# Design review: a minibinder against a bacterial HEPN domain-containing protein

## The starting design and how it sits

The starting design is a 63-residue helical minibinder directed at a bacterial HEPN domain-containing protein.

Target sequence: MADLEQARSMLRMAYKDFNALIGMQENSLFADEIFGLHVQQAVEKALKAWLCVNEDIYPLTHELARLLVLLENHGADVEKFWPLVQFTMFAVQARYEEGISDLDEPINRAIEIENVRELLTHVEQRIAA

Starting binder sequence: MIDYESLSEEELYEVLRSGEHDLAAYAELYRRLAGAKDPEERKRYAEELAEIVAEQAAEEEAQ

In silico complex, binder last:
């Protein structure tokens, strides 16, 4: 029961990051590195909220894969969210001289916004159940 | 230009640990992790990558 209140709080914080993605969607003044960082933050908080629903203890980590593994270990169906692990790099990129934007493919912001929305909606439904 | 898609998982880890912190090597490893369907393979990738990130964070703090 107490975990649902924490889950709602974490999810509200995730939506703040999600709203930033919406604001950046059509605005090229925001670098992909900044957009990607907010994707990582929204996903991290959403996964932690989901772990709170399961009464799981979550580690203090930016590593999205560890959070997804914990959810899978408890039977959650997270298959469609696994591609989001790629955004972990935006949380660690500060140590590199080259930026992630130097990589092969730019971020498709519309697609990633929908991927994050799907995760947030899924976690919302888990909390309401 | 290195073809990171042709490197083995072990070779990619060696690139990351060689002291040249290569974002492209990270990107390829996370791309493979995202496509992995075997839960045990996912756990192995997640543990190894978390270890490398922790090592690099410790190096950064030491500077």
């Amino acid at each position: 029961m107490a975990d649902l209140e924490q889950a709602r709080s974490m999810l509200r914080m995730a939506y703040k990051d999600f709203n930033a993605l919406i604001g950046m969607q059509e605005n090229s003044l925001f670098a992909d590195e900044i957009f990607g960082l907010h994707v990582q933050q929204a996903v991290e908080k959403a996964l932690k909220a989901w772990l709170c629903v399961n009464e799981d203890i979550y580690p203090l980590t930016h590593e999205l894969a560890r959070l997804l593994v914990l959810l899978e270990n408890h039977g959650a169906d997270v298959e469609k969210f696994w591609p989001l692990v790629q955004f972990t790099m935006f949380a660690v990129q500060a140590r590199y001289e080259e930026g992630i934007s130097d990589l092969d493919e730019p971020i498709n912001r519309a697609i990633e916004i929908e991927n994050v929305r799907e995760l947030l909606t899924h976690v919302e439904q888990r909390i309401a159940a | 230009m290195i073809d990171y898609e042709s490197l083995s998982e072990e070779e990619l880890y060696e690139v990351l640990r060689s002291g040249e912190h290569d974002l492209a090597a990270y990107a390829e490893l996370y791309r493979r992790l995202a496509g992995a369907k075997d839960p045990e393979e996912r756990k192995r990738y997640a543990e190894e990558l978390a270890e490398i990130v922790a090592e690099q964070a410790a190096e950064e703090e030491a500077q």

Every structure and every change in binding described here is computed, and none has been measured.

The binder presents helices 2 and 3 to a mostly helical surface. At one end, its loop residue His21 and helix 2 residues Leu23 and Tyr26 gather around target Tyr96. In the middle, binder Tyr30 lies against target Val85, Gln86, Thr88 and Met89 and hydrogen-bonds to Glu63. Further along, binder Leu33 and Ala34 cover the target's Trp82 to Gln86 stretch. On helix 3, Arg42 forms salt bridges with target Glu72 and Glu79 and rests on Trp82, while binder Gln56 and Glu60 reach target Arg95.

Each variant is made from, and compared with, the best design so far, called the incumbent.

## The Trp82 patch and the central surface

A34G/R42I is expected to reduce affinity. In the incumbent, binder Ala34 touches target Pro83 and Gln86, and Arg42 pairs with the glutamates near Trp82. The variant has no reliably modelled binding mode. Glycine may loosen helix 2 and isoleucine cannot form salt bridges, so either edit could be responsible.

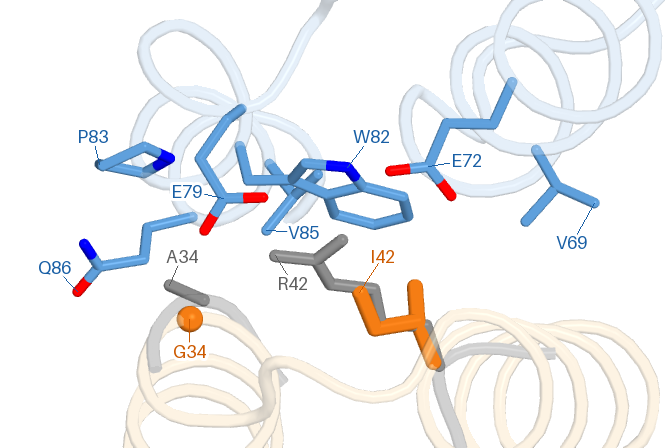
R42I and A34G near target Glu72, Glu79, Trp82 and Pro83, with old side chains gray, new ones orange and target residues blue. Each close-up shows one of several predicted models, with close polar atoms joined by dashes; the text follows the consensus of the predictions, so the two can differ.

H21Y/Y30E is predicted to be deleterious. Binder His21 had touched target Tyr96, and Tyr30 had covered the central surface, but the variant cannot be placed with confidence. A plausible cause is the exchange of a broad ring for a negative charge beside target Glu63, though the loop edit may contribute.

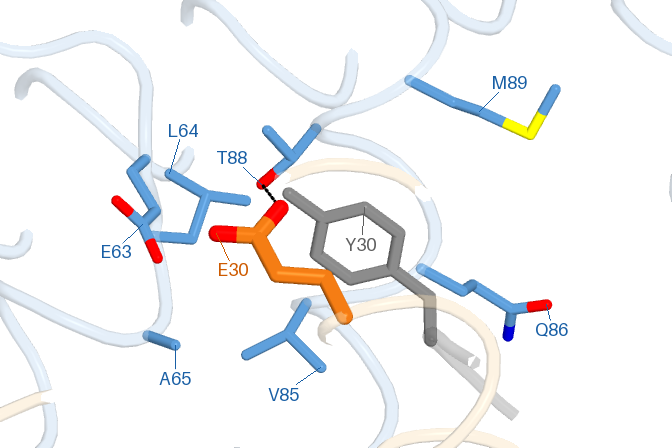
Y30E with target Glu63, Val85, Thr88 and Met89.

A34F/R42H is expected to hurt, and no dependable pose emerges. Phenylalanine may be too large for the space alanine occupies against target Pro83 and Gln86. Histidine, shorter than arginine and mostly uncharged, is also an unlikely partner for target Glu72 and Glu79 together.

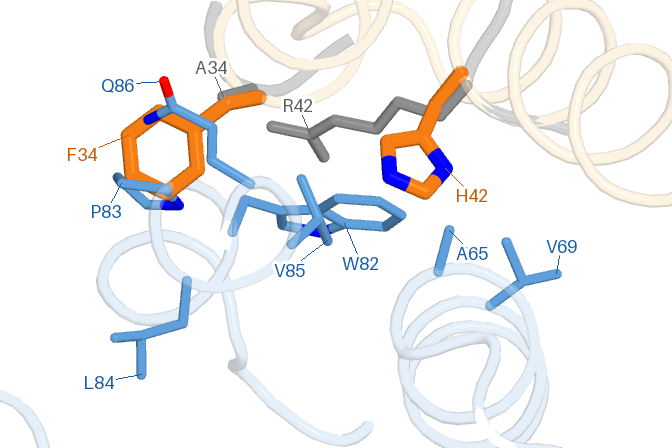
A34F and R42H, overlaid on the earlier pose, near target Trp82, Pro83 and Gln86.

## Around target Tyr96

L23A is predicted to be neutral, so the starting design remains the incumbent. Binder Leu23 had nestled among target Tyr96, Glu98, Ile100 and Leu103. Alanine only grazes Gln93 and Gly99, and binder His21 loses its contact with Tyr96. The leucine's packing apparently adds little in this design.

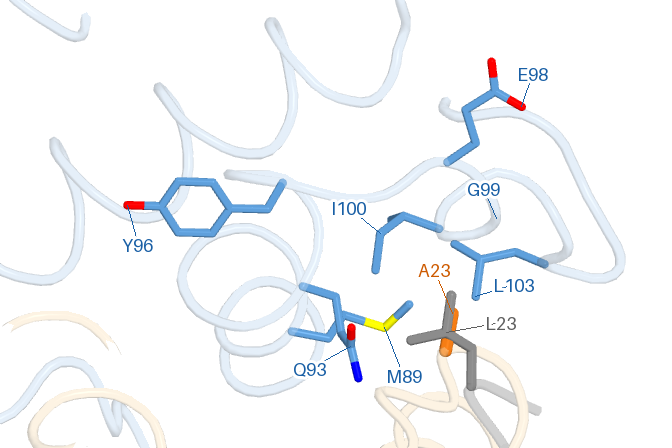
L23A with target Gln93, Tyr96, Ile100 and Leu103.

H21L is expected to enhance affinity and becomes the incumbent. Like histidine, leucine at this loop position rests on target Tyr96, and it may offer the ring a better nonpolar partner. Elsewhere, binder Leu23 gains contact with target Gln93 and Leu33 gains a backbone hydrogen bond to Trp82, while binder Tyr26 and Tyr30 leave Tyr96 and Val85, respectively. The benefit may therefore partly reflect a resettling of helix 2.

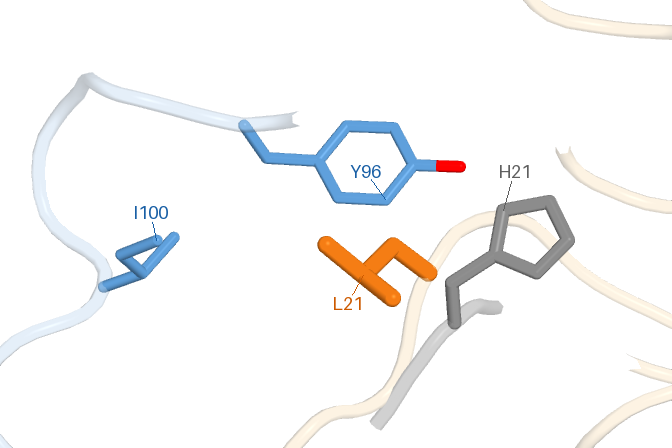
H21L beside target Tyr96 and Ile100.

Q56E, on helix 3, is expected to reduce affinity. Glutamine only brushes target Arg95 and Tyr96 in the incumbent, whereas glutamate forms a salt bridge with Arg95 and both hydrogen-bonds to and lies against Tyr96. Binder Val53, however, loses contact with target Val92. That loss, or the cost of taking water from a carboxylate, might outweigh the gains, but the contacts give no clear explanation.

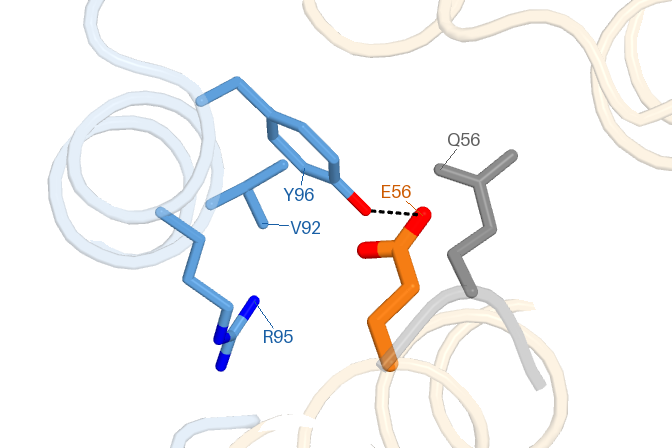
Q56E with target Val92, Arg95 and Tyr96, the old binder overlaid on the new pose.

## Along binder helices 2 and 3

R42Q is predicted to be strongly deleterious. Binder Arg42 had bridged to target Glu72 and Glu79 while lying on Trp82, and with glutamine there is no trustworthy pose. Because this edit stands alone, it suggests that polarity is insufficient here. Arginine supplies reach, positive charge and a flat group suited to an aromatic neighbour.

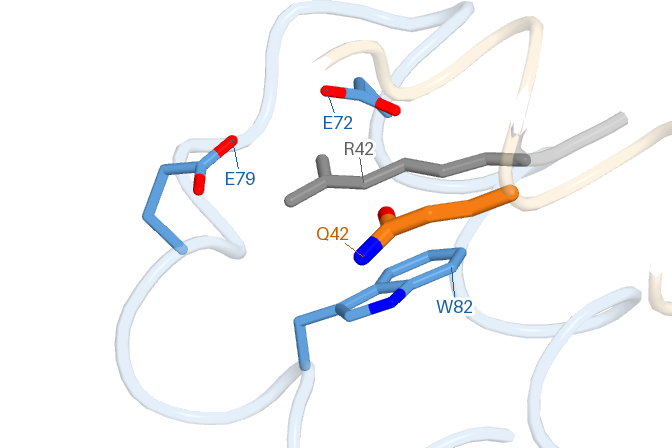
R42Q, overlaid on the earlier pose, with target Glu72, Glu79 and Trp82.

L23Y/Y30D/R42F/L49I is expected to hurt greatly, leaving the binder's placement uncertain. In the incumbent, Leu23 meets target Gln93 and Ile100, and Leu49 just reaches Glu63. The likelier culprits are Asp30, which would bring an acid near target Glu63, and Phe42, which gives up the salt bridges, but their effects cannot be separated.

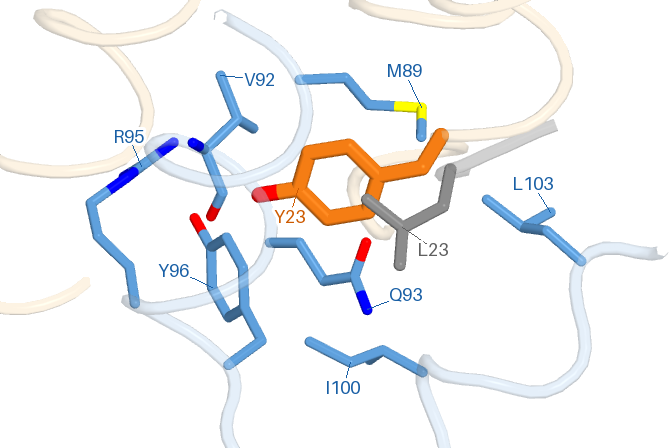
L23Y, overlaid on the earlier pose, among target Gln93, Tyr96 and Ile100.

Y4F/Y30L/A34S/R42I is expected to reduce affinity sharply, with no convincing model of the complex. Binder Tyr4, in a loop, has no stable target contact to lose. Leu30 cannot keep the hydrogen bond to target Glu63, Ser34 puts a poorer helix former beside Gln86, and Ile42 removes the charge facing the glutamates. Several of these costs may add up.

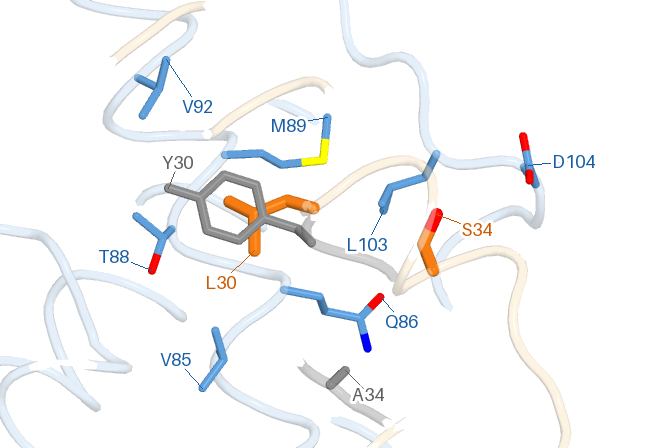
Y30L and A34S with target Val85, Gln86, Thr88 and Met89.

E59R is predicted to be beneficial and is carried forward with H21L. This position, late in helix 3, makes no lasting contact with the target before or after the edit, so contacts do not explain the gain. Reversing the charge may ease repulsion within the glutamate-rich binder, or between it and the acidic target.

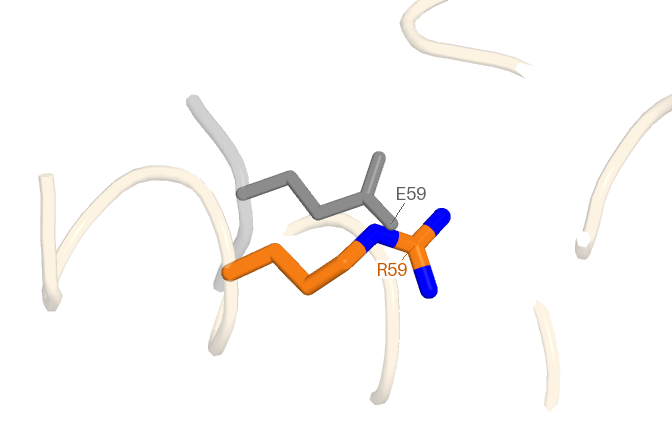
E59R on the binder, with no target residue close enough to be drawn.

A24I/R42L is expected to hurt severely and yields no reliable pose. Binder Ala24, on helix 2, has no steady partner, whereas Arg42 in this incumbent pairs with target Glu79 and lies on Trp82. Losing the arginine is the more probable cause, although a cost from Ile24 is not excluded.

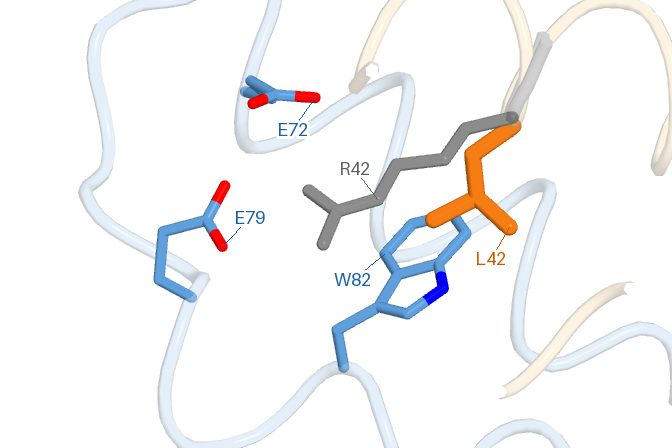
R42L, overlaid on the earlier pose, with target Glu72, Glu79 and Trp82.

L23Q/A36G/A46G/A50I is predicted to be highly deleterious, and its binding mode is unresolved even with Arg42 present. In the incumbent, Leu23 touches target Gln93 and Ile100, and loop residue Ala36 skims Trp82. On helix 3, Ala46 fits against target Ala65 and Arg66, and Ala50 against Glu63. The glycines could destabilize the binder, and isoleucine could crowd a closely fitting surface.

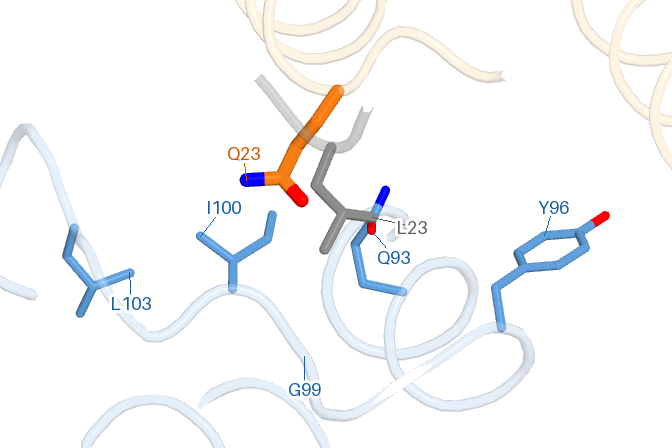
L23Q near target Gln93, Tyr96 and Ile100.

## Side chains flanking target Trp82

R42L alone is expected to reduce affinity greatly, and the binder again lacks a well-defined position. Leucine could in principle cover part of target Trp82, but it cannot replace the salt bridge to Glu79. This edit is thus sufficient for a large predicted loss without A24I.

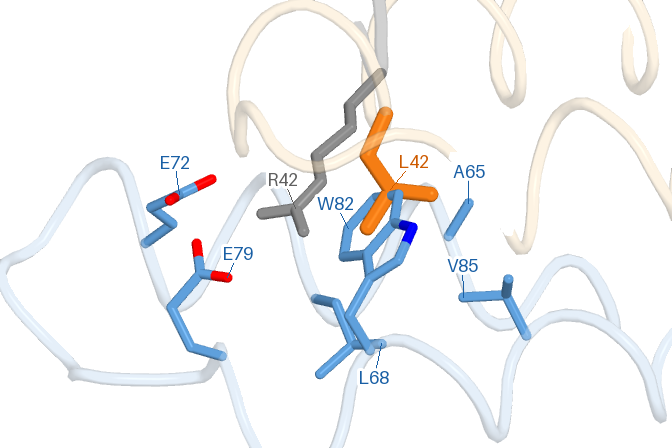
R42L, overlaid on the earlier pose, near target Leu68, Glu79 and Trp82.

L33M, on helix 2, is predicted to be strongly deleterious. Leucine sits among target Ala65, Trp82 and Val85, with a backbone hydrogen bond to Trp82. Methionine still touches Ala65 and Trp82 but loses Val85 and the hydrogen bond. Binder Tyr26, Tyr30 and Ala46 also lose packing against target Val92, Glu63 and Arg66, respectively, and binder Glu5 approaches the like-charged target Asp104. The branched shape of leucine seems to seat the helix in a way that a flexible, linear chain does not.

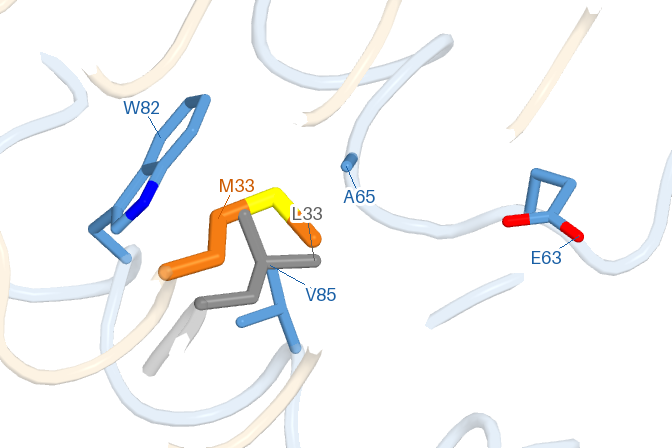
L33M with target Ala65, Trp82 and Val85.

L23F/R42K is expected to hurt badly, and no credible pose is found. Lysine keeps the charge that faces target Glu79 but lacks arginine's flat, multiply hydrogen-bonding tip beside Trp82. Charge alone may be inadequate, although phenylalanine also adds bulk near target Gln93 and Ile100, so lysine cannot take sole blame.

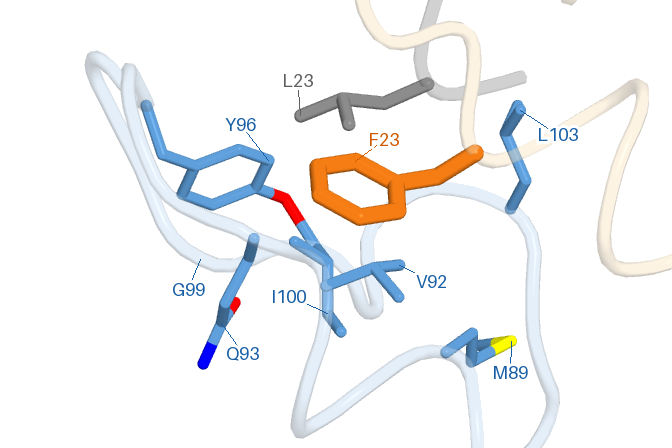
L23F among target Met89, Gln93, Tyr96 and Ile100.

R42Y is predicted to be very deleterious, with the complex left poorly defined. Tyrosine offers a ring to target Trp82 but no positive charge to Glu79. As with glutamine and leucine, imitating one part of arginine appears insufficient.

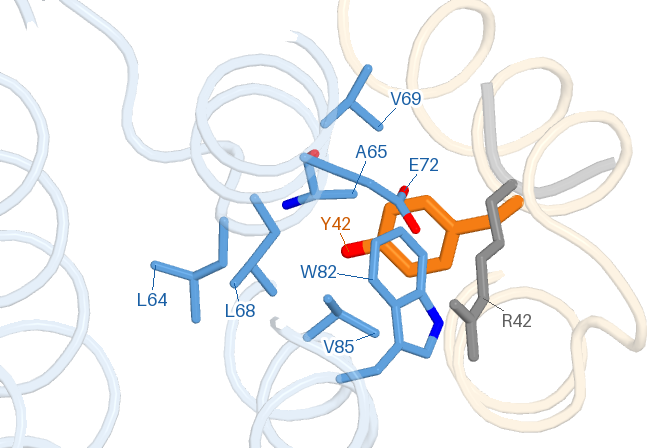
R42Y, overlaid on the earlier pose, near target Val69, Glu72 and Trp82.

## From target Glu63 and Arg66 to Tyr96

L21H/V53R is expected to enhance affinity, and both edits enter the incumbent. The restored histidine touches target Tyr96, as leucine did. On helix 3, Arg53 preserves valine's contact with target Val92 and adds a salt bridge to Glu63. A long nonpolar stem with a charged tip suits these neighbours and is the likely source of the gain, though V53R is not tested alone.

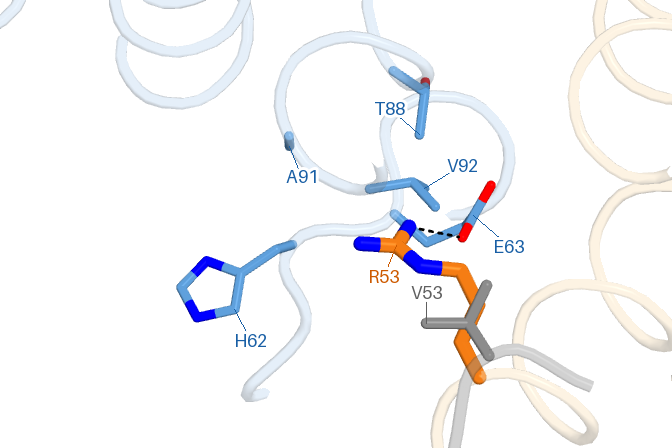
V53R with target His62, Glu63 and Val92.

A34V/R53S/Q56F/E60W is expected to reduce affinity substantially. Val34 touches target Pro83 in place of Gln86. Ser53 retains only a hydrogen bond to target Glu63, losing the salt bridge and Val92. Phe56 and Trp60 give up hydrogen bonds to target Tyr96, and Trp60 merely leans on Arg95 where glutamate formed a salt bridge. Binder Tyr30 gains packing on target Val85 and Gln86, but binder Glu47 loses its salt bridge to Arg66, and Leu33 its backbone bond to Trp82. The new packing probably cannot repay so much lost polar pairing.

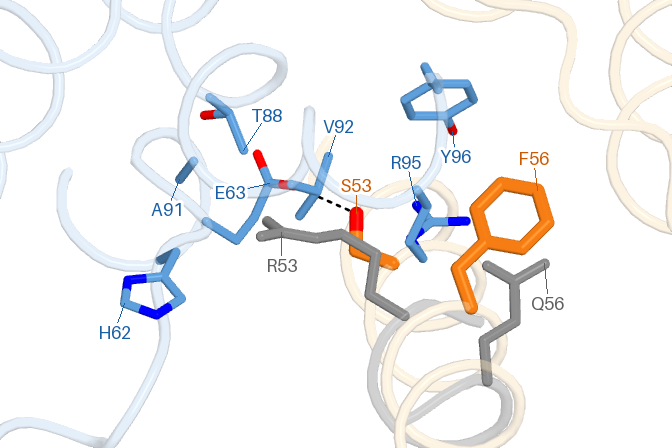
R53S and Q56F with target Glu63, Val92, Arg95 and Tyr96.

H21L/A24P/Y45L/E47D is predicted to be beneficial, and all its edits are kept. Leu21 again rests on target Tyr96, and Asp47 maintains the salt bridge to target Arg66 with a shorter side chain. Pro24 loses alanine's faint contact with target Ile100, and binder position 45 has no steady partner either way. Packing against target Glu63 passes from binder Tyr30 to Arg53, and Leu33 loses its backbone hydrogen bond. H21L was favored alone earlier and may help again, but the contacts do not single out a cause.

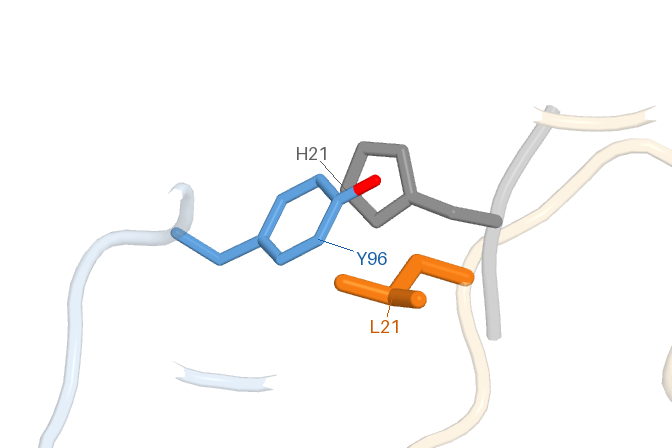
H21L beside target Tyr96.

## The whole interface

This last variant is the best design overall and is predicted to bind far better than the start. It carries H21L/A24P/Y45L/E47D/V53R/E59R, and its interface is modelled with confidence.

Final binder sequence: MIDYESLSEEELYEVLRSGELDLPAYAELYRRLAGAKDPEERKRLADELAEIRAEQAAREEAQ

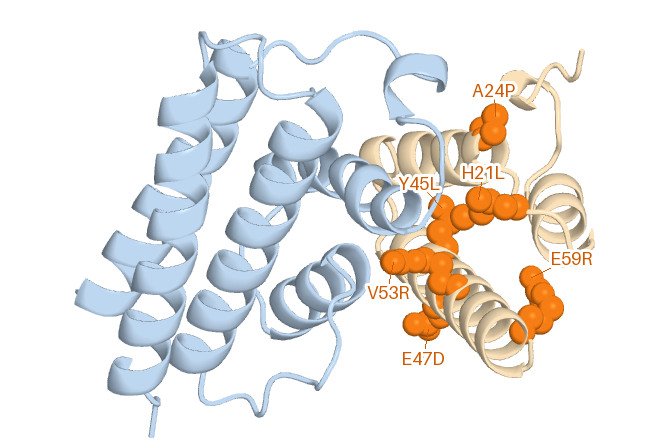
The final complex, with the target pale blue, the binder pale orange and side chains that differ from the start as orange spheres.

At the Trp82 patch, the predictions favor arginine at binder position 42, reaching target Glu72 and Glu79, and leucine at 33, fitted against target Trp82 and Val85. These have the firmest support, since single edits at either position are expected to hurt greatly. In the centre, they favor keeping Tyr30 over target Thr88 and Met89, and small alanines at 34, 46 and 50, although these positions change only in combinations.

Along helix 3, the favored design matches the target's charges, with Arg53 against target Glu63 and Val92 and an acid at 47 against target Arg66. Arg59 is expected to help without direct contact. Near target Tyr96, the predictions prefer leucine at binder position 21, tolerate alanine at 23 in the starting design, and support retaining Gln56 and Glu60.

The predictions argue against replacing Arg42, putting methionine at 33 or putting glutamate at 56, despite its added salt bridge. With less certainty, they also disfavor acids at 30, glycine or bulky residues at the interface alanines, and aromatic residues in place of the polar ones at 56 and 60.